# Fitting a helical minibinder to a bacterial ferredoxin domain

The target is a (2Fe-2S) ferredoxin domain-containing protein from Bdellovibrionales. Its binding site is a largely hydrophobic patch of strands and loops, bordered by charged side chains. Every structure and binding effect described here is computed, with nothing measured in the lab.

Target sequence: MKTYNTPWSTGSIFICSKCGGSFDNPEMAEKLKTELRIHLKDQDGNKKIRVMVSGCLNVCIDNEQAVVYQPVSGVTETFTIGSNLEENIQEMKGILGKKLESV

Starting binder, 63 residues: GRYEEEEKLLKKILKKHPDSMQVRAHVNAFIYIAKRIEQGKPDDDAELEVAYQFNFVVQNFLQ

Backbone model:
């Protein structure tokens, strides 16, 4: 039997790549990914939660950024955050902190 | 492309589960990250990321 380490032990974050186009920040998802990965590394969470950009998530709400959280086990969470990069970074840091605490 | 056959399979699975955000997020992450690998722009561990998405979907949704 051949086994592999689970790459991310708590869960995955998927940020919709298309939402930024609707509020004139087409790189919102990639910028969020970069900043949140830096934050997670500072919190020793980079092997617990992997932040990724996904294609369209079919959550089309004006001026909102769609995000999905998939825990390793448990219910998939779909939510939105705003259209301001700095506010989104701070909100996501709080969300990630809560996910890391509940493991 | 390098991931063409995997993408075709994942798209078929998504068609069978059109209302599943779990499937949609993983399939569309695979496609997005695979495209970046093919463009020479991968993040660290991008090949691990695409393998994870593929295995997750196949293991949980392929019959």
């Amino acid at each position: 039997m051949k086994t592999y380490n689970t790459p991310w032990s708590t869960g995955s974050i998927f940020i919709c790549s298309k939402c930024g186009g609707s509020f004139d920040n087409p790189e919102m998802a990639e910028k969020l990914k970069t900043e949140l990965r830096i934050h997670l590394k500072d919190q020793d969470g980079n092997k617990k939660i992997r932040v990724m950009v996904s294609g369209c998530l079919n959550v089309c709400i004006d001026n909102e950024q769609a995000v999905v959280y998939q825990p390793v086990s448990g219910v998939t969470e779909t939510f939105t955050i705003g259209s301001n990069l700095e506010e989104n970074i701070q909100e996501m840091k709080g969300i990630l902190g809560k996910k890391l605490e509940s493991v | 492309g390098r991931y063409e056959e995997e993408e075709k399979l994942l798209k078929k699975i998504l068609k069978k589960h059109p209302d599943s955000m779990q499937v949609r997020a993983h399939v569309n992450a695979f496609i997005y990250i695979a495209k970046r690998i093919e463009q020479g722009k991968p993040d660290d561990d991008a090949e691990l990321e695409v393998a994870y998405q593929f295995n997750f979907v196949v293991q949980n949704f392929l019959q």

The binder's second helix lies across the target's F14, V68 and the stretch from S54 to N58. Its third helix meets the target's P7, W8 and M52. Mutations always refer to the binder, and each variant is compared with its parent, the best design so far.

## 1. Q53F

Q53, on the third helix, rests against the target's F14 and M52. Would Q53F hurt how the binder sticks?

Yes, it's predicted to hurt. Phenylalanine touches the same residues, while the binder's E49 and F56 lose packing against the target's R50 and Q70, respectively. The ring may be too bulky here, even among hydrophobic neighbors.

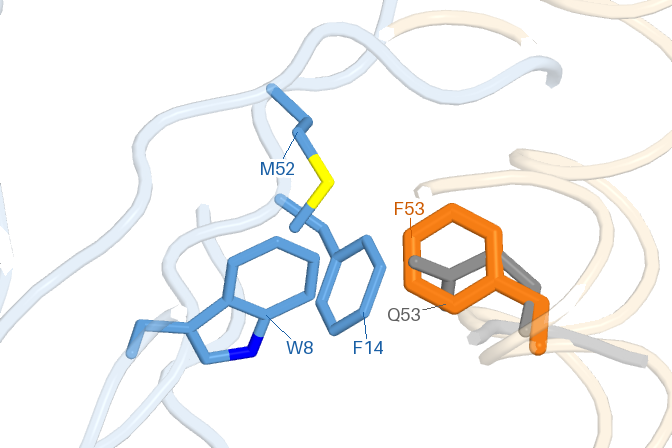
Q53F beside the target's W8, F14 and M52, with the old side chain gray, the new one orange and target residues blue. Dashes in these pictures mark polar contacts in a single prediction; the text follows the consensus of the predictions, so the two can differ.

## 2. Y32F, I33G, E49D, Y52E

Y32 hydrogen-bonds to the target's E30, I33 touches its M52, E49 pairs with its R37 and R50, and Y52 lies against its P7 and W8. Do these mutations compromise binding?

Yes, modelled binding suffers. F32 lacks the hydroxyl that bonded to E30, and G33 loses M52. D49 keeps the salt bridges, and E52 adds a hydrogen bond to the target's Y4. The second-helix losses could be responsible, but no mutation is isolated.

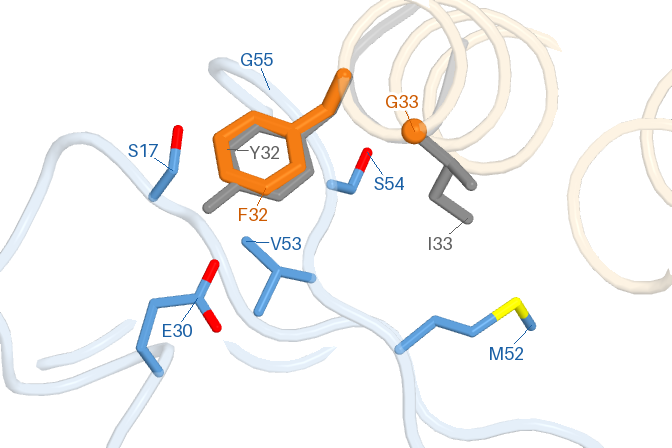
Y32F and I33G near the target's E30, M52 and V53.

## 3. A25L

A25, on the second helix, sits against the target's F14 and V68. Does A25L give the target a stronger partner?

No, a weaker one is predicted. Leucine keeps those contacts, but the binder's M21 loses the target's L57 and V68. The larger side chain probably props the helix away from the surface.

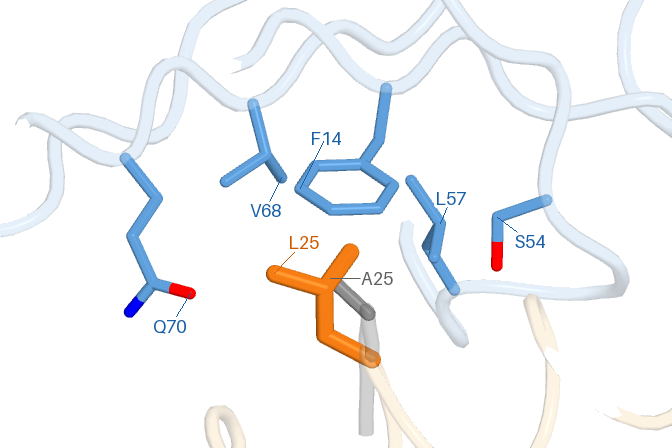
A25L among the target's F14, L57 and V68.

## 4. N28S, E49D, Y52F, Q59H

N28 bonds to the target's backbone at G55 and C56. E49 pairs with the target's R37 and R50, Y52 covers its P7 and W8, and Q59 has no lasting contact. Is predicted binding worse or better with these mutations?

Better. S28 keeps the backbone-to-backbone bond with G55 and adds another hydrogen bond there. D49 retains the salt bridges, F52 stays on P7 and W8, and H59 makes no consistent contact. Smaller side chains may fit more comfortably, though credit belongs to the set. This variant becomes the parent.

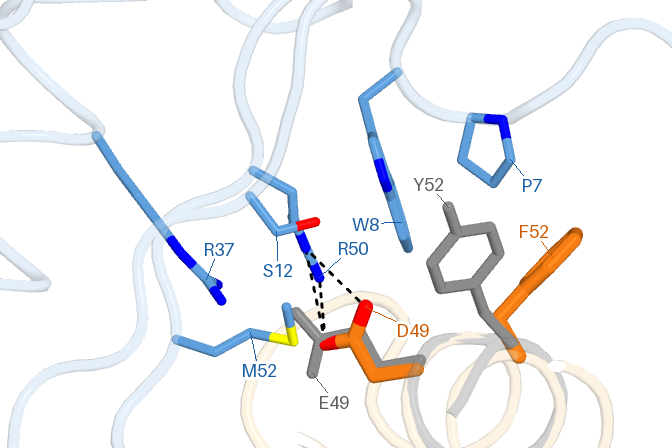
E49D and Y52F with the target's P7, W8, R37 and R50.

## 5. A25N, L48K, D49E, Q53E

A25 touches the target's F14, L48 its P7, and Q53 its F14 and M52, while D49 pairs with its R37 and R50. Would these substitutions hurt binding?

Yes, badly, according to the prediction. The binder has no reliable placement, so its new contacts can't be read. Putting polar or charged groups against hydrophobic surface is a plausible cause.

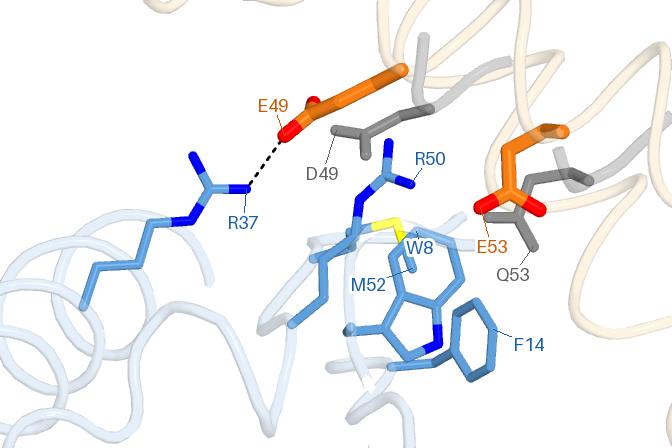
D49E and Q53E near the target's F14, R37, R50 and M52.

## 6. R24K, I33M, D45S, L48I

R24 lies along the target's L57 and N58, I33 meets its M52, L48 meets its P7, and the loop residue D45 grazes its R50. Is binding compromised by these changes?

Yes, predicted binding falls sharply. K24 loses N58, M33 only brushes the target, and I48 loses its contact. S45 gains hydrogen bonds to the target's R37 and R50, apparently too little compensation. Even conservative swaps can disturb packing.

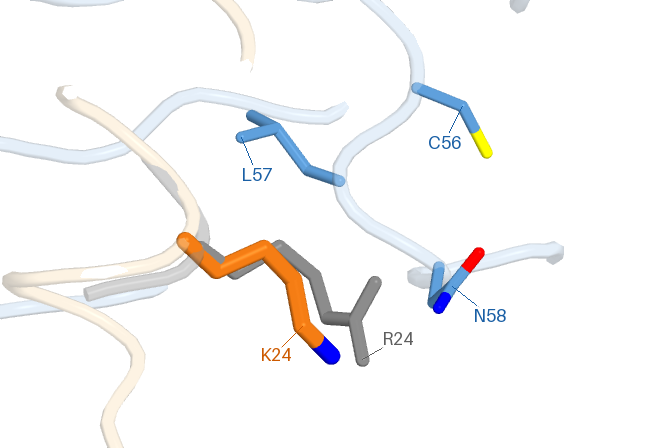
R24K beside the target's C56, L57 and N58.

## 7. Q22H, R24K, A25L, I33V

Along the second helix, Q22 hydrogen-bonds to the target's Q70, R24 touches its L57 and N58, A25 its F14 and V68, and I33 its M52. Does this set make a stronger partner?

No, a far weaker one in the model. H22 bonds to the target's T76 instead, K24 scarcely reaches N58, and V33 loses M52. L25 adds contact with L57, but it was unfavorable alone and may contribute to the drop.

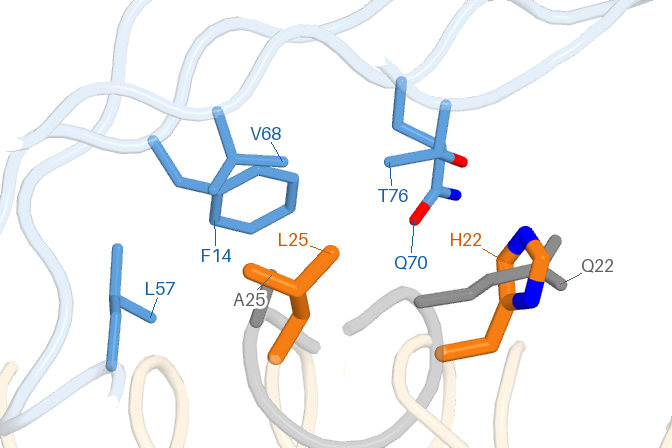
A25L and Q22H with the target's F14, L57, V68, Q70 and T76.

## 8. M21E, Q22M, S28E, A29E

M21 nestles among the target's L57, V68, T76 and T78. Q22 bonds to the target's Q70, S28 to its G55, and A29 faces its F14 and S54. Is computed binding worse or better after these mutations?

Much worse, and the model cannot settle on how the binder sits. The glutamates would put charge into snug, uncharged parts of the site, where shedding water is likely to be costly.

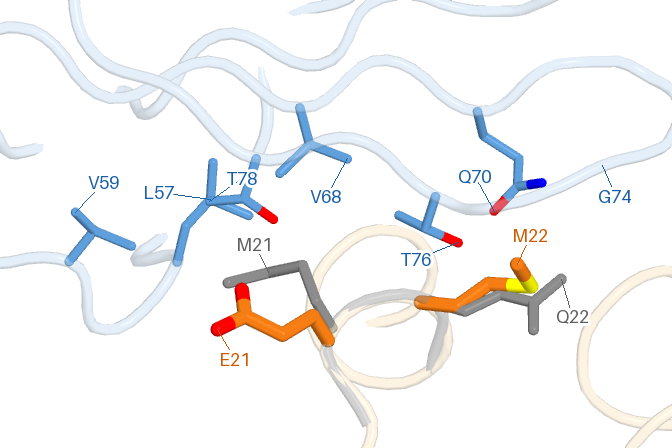
M21E and Q22M near the target's L57, V68, Q70 and T76, with the variant laid onto the parent's pose.

## 9. Q53N

Q53 still rests against the target's F14 and M52. Would Q53N hurt the binder's grip?

No, it's predicted to help. The shorter asparagine only skims those residues, while the binder's F52 gains contact with M52 and F56 with the target's Q70. Given the phenylalanine result, less bulk here may let the third helix settle better. Q53N is carried into the new parent.

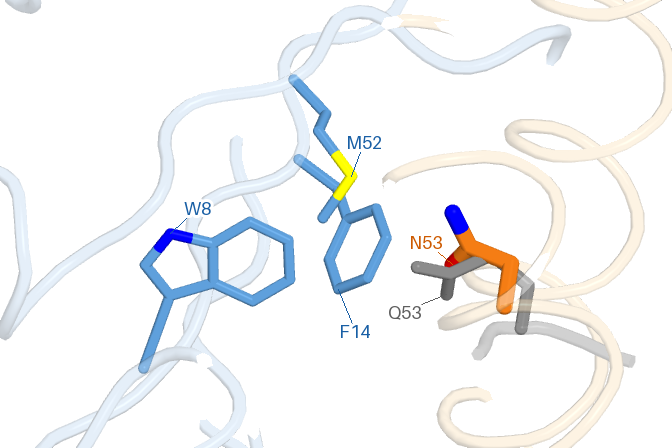
Q53N beside the target's W8, F14 and M52.

## 10. D44Y

D44, in the loop before the third helix, hydrogen-bonds to the target's R50 through its backbone. Does D44Y compromise binding?

No, predicted binding is essentially intact. Tyrosine keeps the same bond, which needs no particular side chain and probably explains the tolerance. The parent stays.

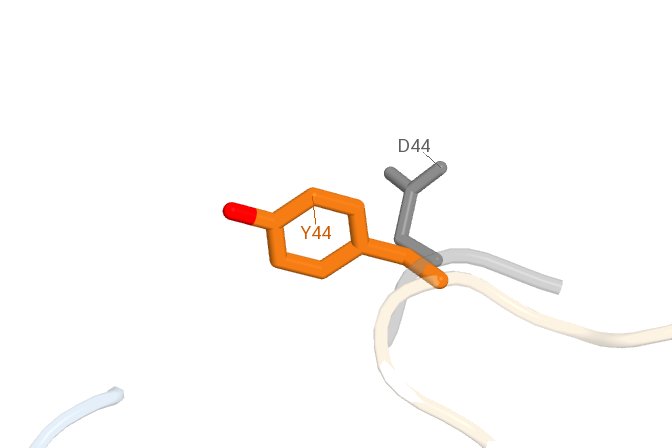
D44Y, with no target residue close enough to be drawn.

## 11. E4D, S28N, D45G, F52Y

E4, on the first helix, has no regular target contact. S28 bonds to the target's G55, D45 grazes its R50, and F52 touches its T6, P7, W8 and M52. Do these mutations offer a stronger partner?

No, an equivalent one is expected, so the parent stays. N28 regains its bond to the target's C56, and Y52 hydrogen-bonds to the target's S12. D4 and G45 change little. Positions 28 and 52 have reverted to their starting residues, which suggests that either choice serves at each.

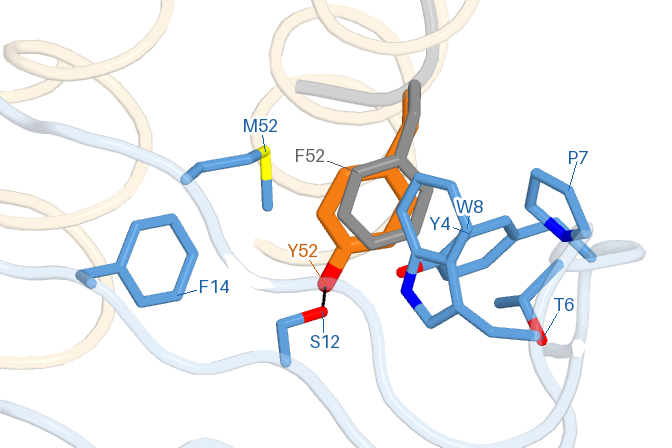
F52Y among the target's Y4, T6, W8, S12 and M52.

## 12. Q22S, R24V, A29L, Y32T

Q22 bonds to the target's Q70, R24 touches its L57 and N58, and A29 faces its F14 and S54. Y32 spans the target's S17, V53 and S54 and bonds to its E30. Is predicted binding worse or better with this set?

Far worse. S22 keeps its bond, but V24 loses N58. T32 trades the ring's broad contact for a bond to the target's G55 backbone. L29 reaches the target's M52, while the binder's S28 loses its backbone-to-backbone bond with G55. Crowding at 29 and the missing ring are both plausible causes.

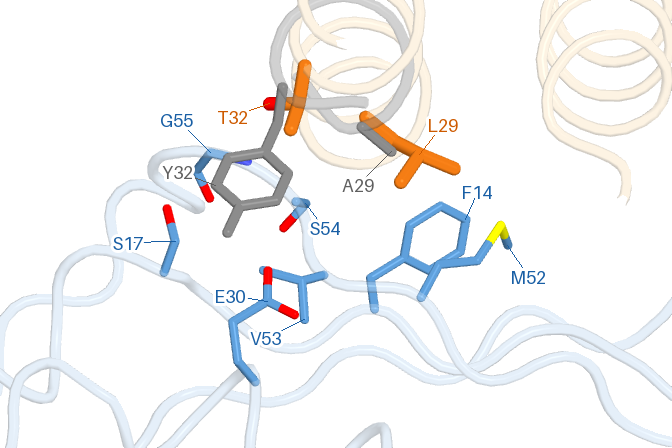
Y32T and A29L near the target's F14, E30, M52, S54 and G55.

## 13. A29G

A29 points its methyl group toward the target's F14 and S54. Would A29G hurt binding?

No, the prediction shows no real effect, and the parent is kept. Glycine makes only glancing contacts there. Being small may matter more at this position than the methyl group does.

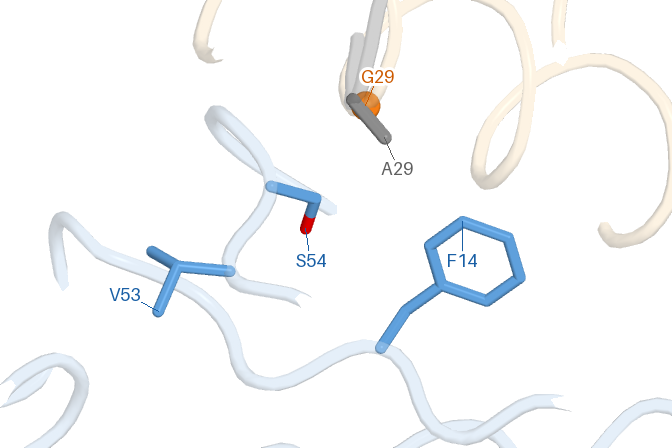
A29G beside the target's F14, V53 and S54.

## 14. A25K

In the current parent, A25 touches the target's F14. Does A25K compromise binding?

Yes, severely, in the model. Lysine ends up against the target's P26, and the binder's Q22 and H26 lose their packing against the target's Q70. A long, charged side chain seemingly cannot fit the original spot, so the binder shifts.

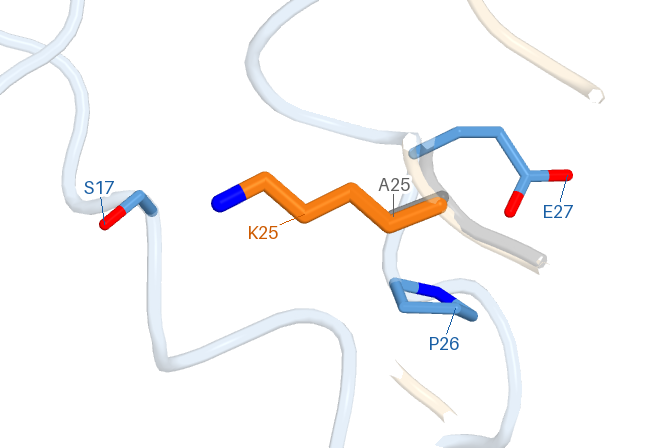
A25K near the target's S17, P26 and E27, with the old binder laid onto the new pose.

## 15. M21L, R24N, A25W, F52I

M21 contacts the target's L57, V68 and T76, R24 its L57 and N58, and A25 its F14. F52 covers the target's T6, P7, W8 and M52. Does this combination give a stronger partner?

No, a much weaker one is predicted. L21 and N24 lose their contacts, and I52 no longer reaches M52. W25 takes over the surface M21 occupied, which suggests crowding again, although the effects can't be separated.

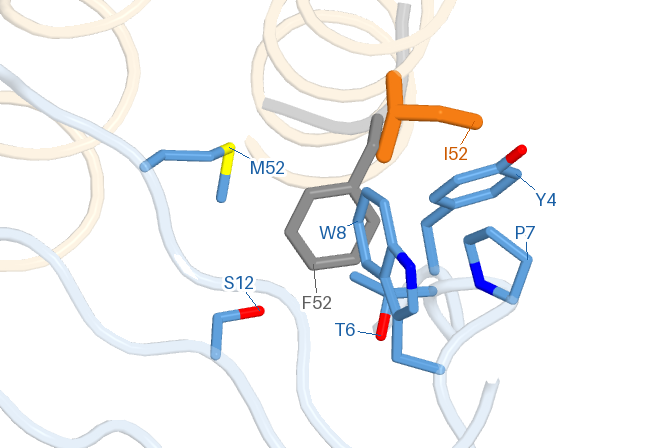
F52I with the target's T6, P7, W8 and M52.

## 16. F56L

F56, on the third helix, leans on the target's Q70. Is computed binding worse or better with F56L?

Neither; it is about unchanged. Leucine touches the target's Y4 instead, and the binder's Q22 loses its hydrogen bond to Q70. These peripheral contacts may be interchangeable. The parent stays.

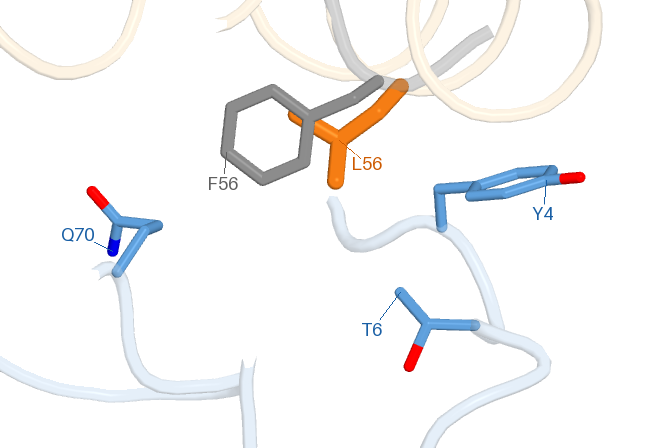
F56L near the target's Y4, T6 and Q70.

## What this target wants from a binder

The best design is variant 9, carrying N28S, E49D, Y52F, Q53N and Q59H. It is predicted to bind far better than the start, with a confidently modelled interface.

Final sequence: GRYEEEEKLLKKILKKHPDSMQVRAHVSAFIYIAKRIEQGKPDDDAELDVAFNFNFVVHNFLQ

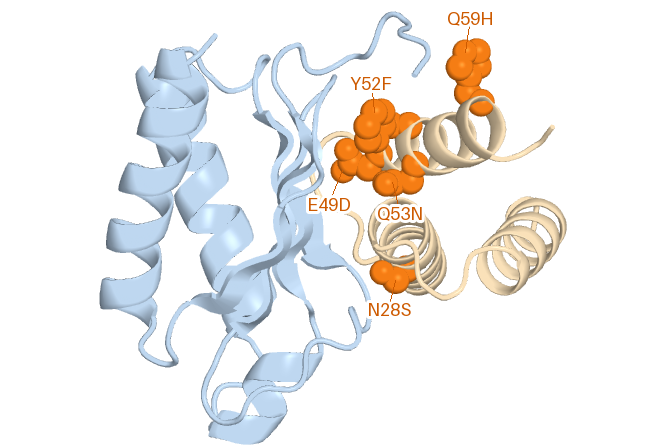
The final complex, with the target pale blue, the binder pale orange and side chains that differ from the start as orange spheres.

The predictions favor a second helix that lies close to the target. That means alanine at binder position 25, alanine or glycine at 29, and serine or asparagine at 28 beside the target's G55. Around this center, they favor keeping the binder's M21, R24 and I33 for packing, and Y32 for its ring and its bond to the target's E30. Those residues were changed only in groups, so their individual importance is less certain.

On the third helix, the favored pattern is an acid at 49 facing the target's R37 and R50, an aromatic ring at 52 near its W8, and a compact asparagine at 53. Binder positions 44 and 56 tolerate the substitutions tried.

The predictions argue against extra bulk at 25 or 53, and against charge on the hydrophobic face around the target's F14, L57 and V68.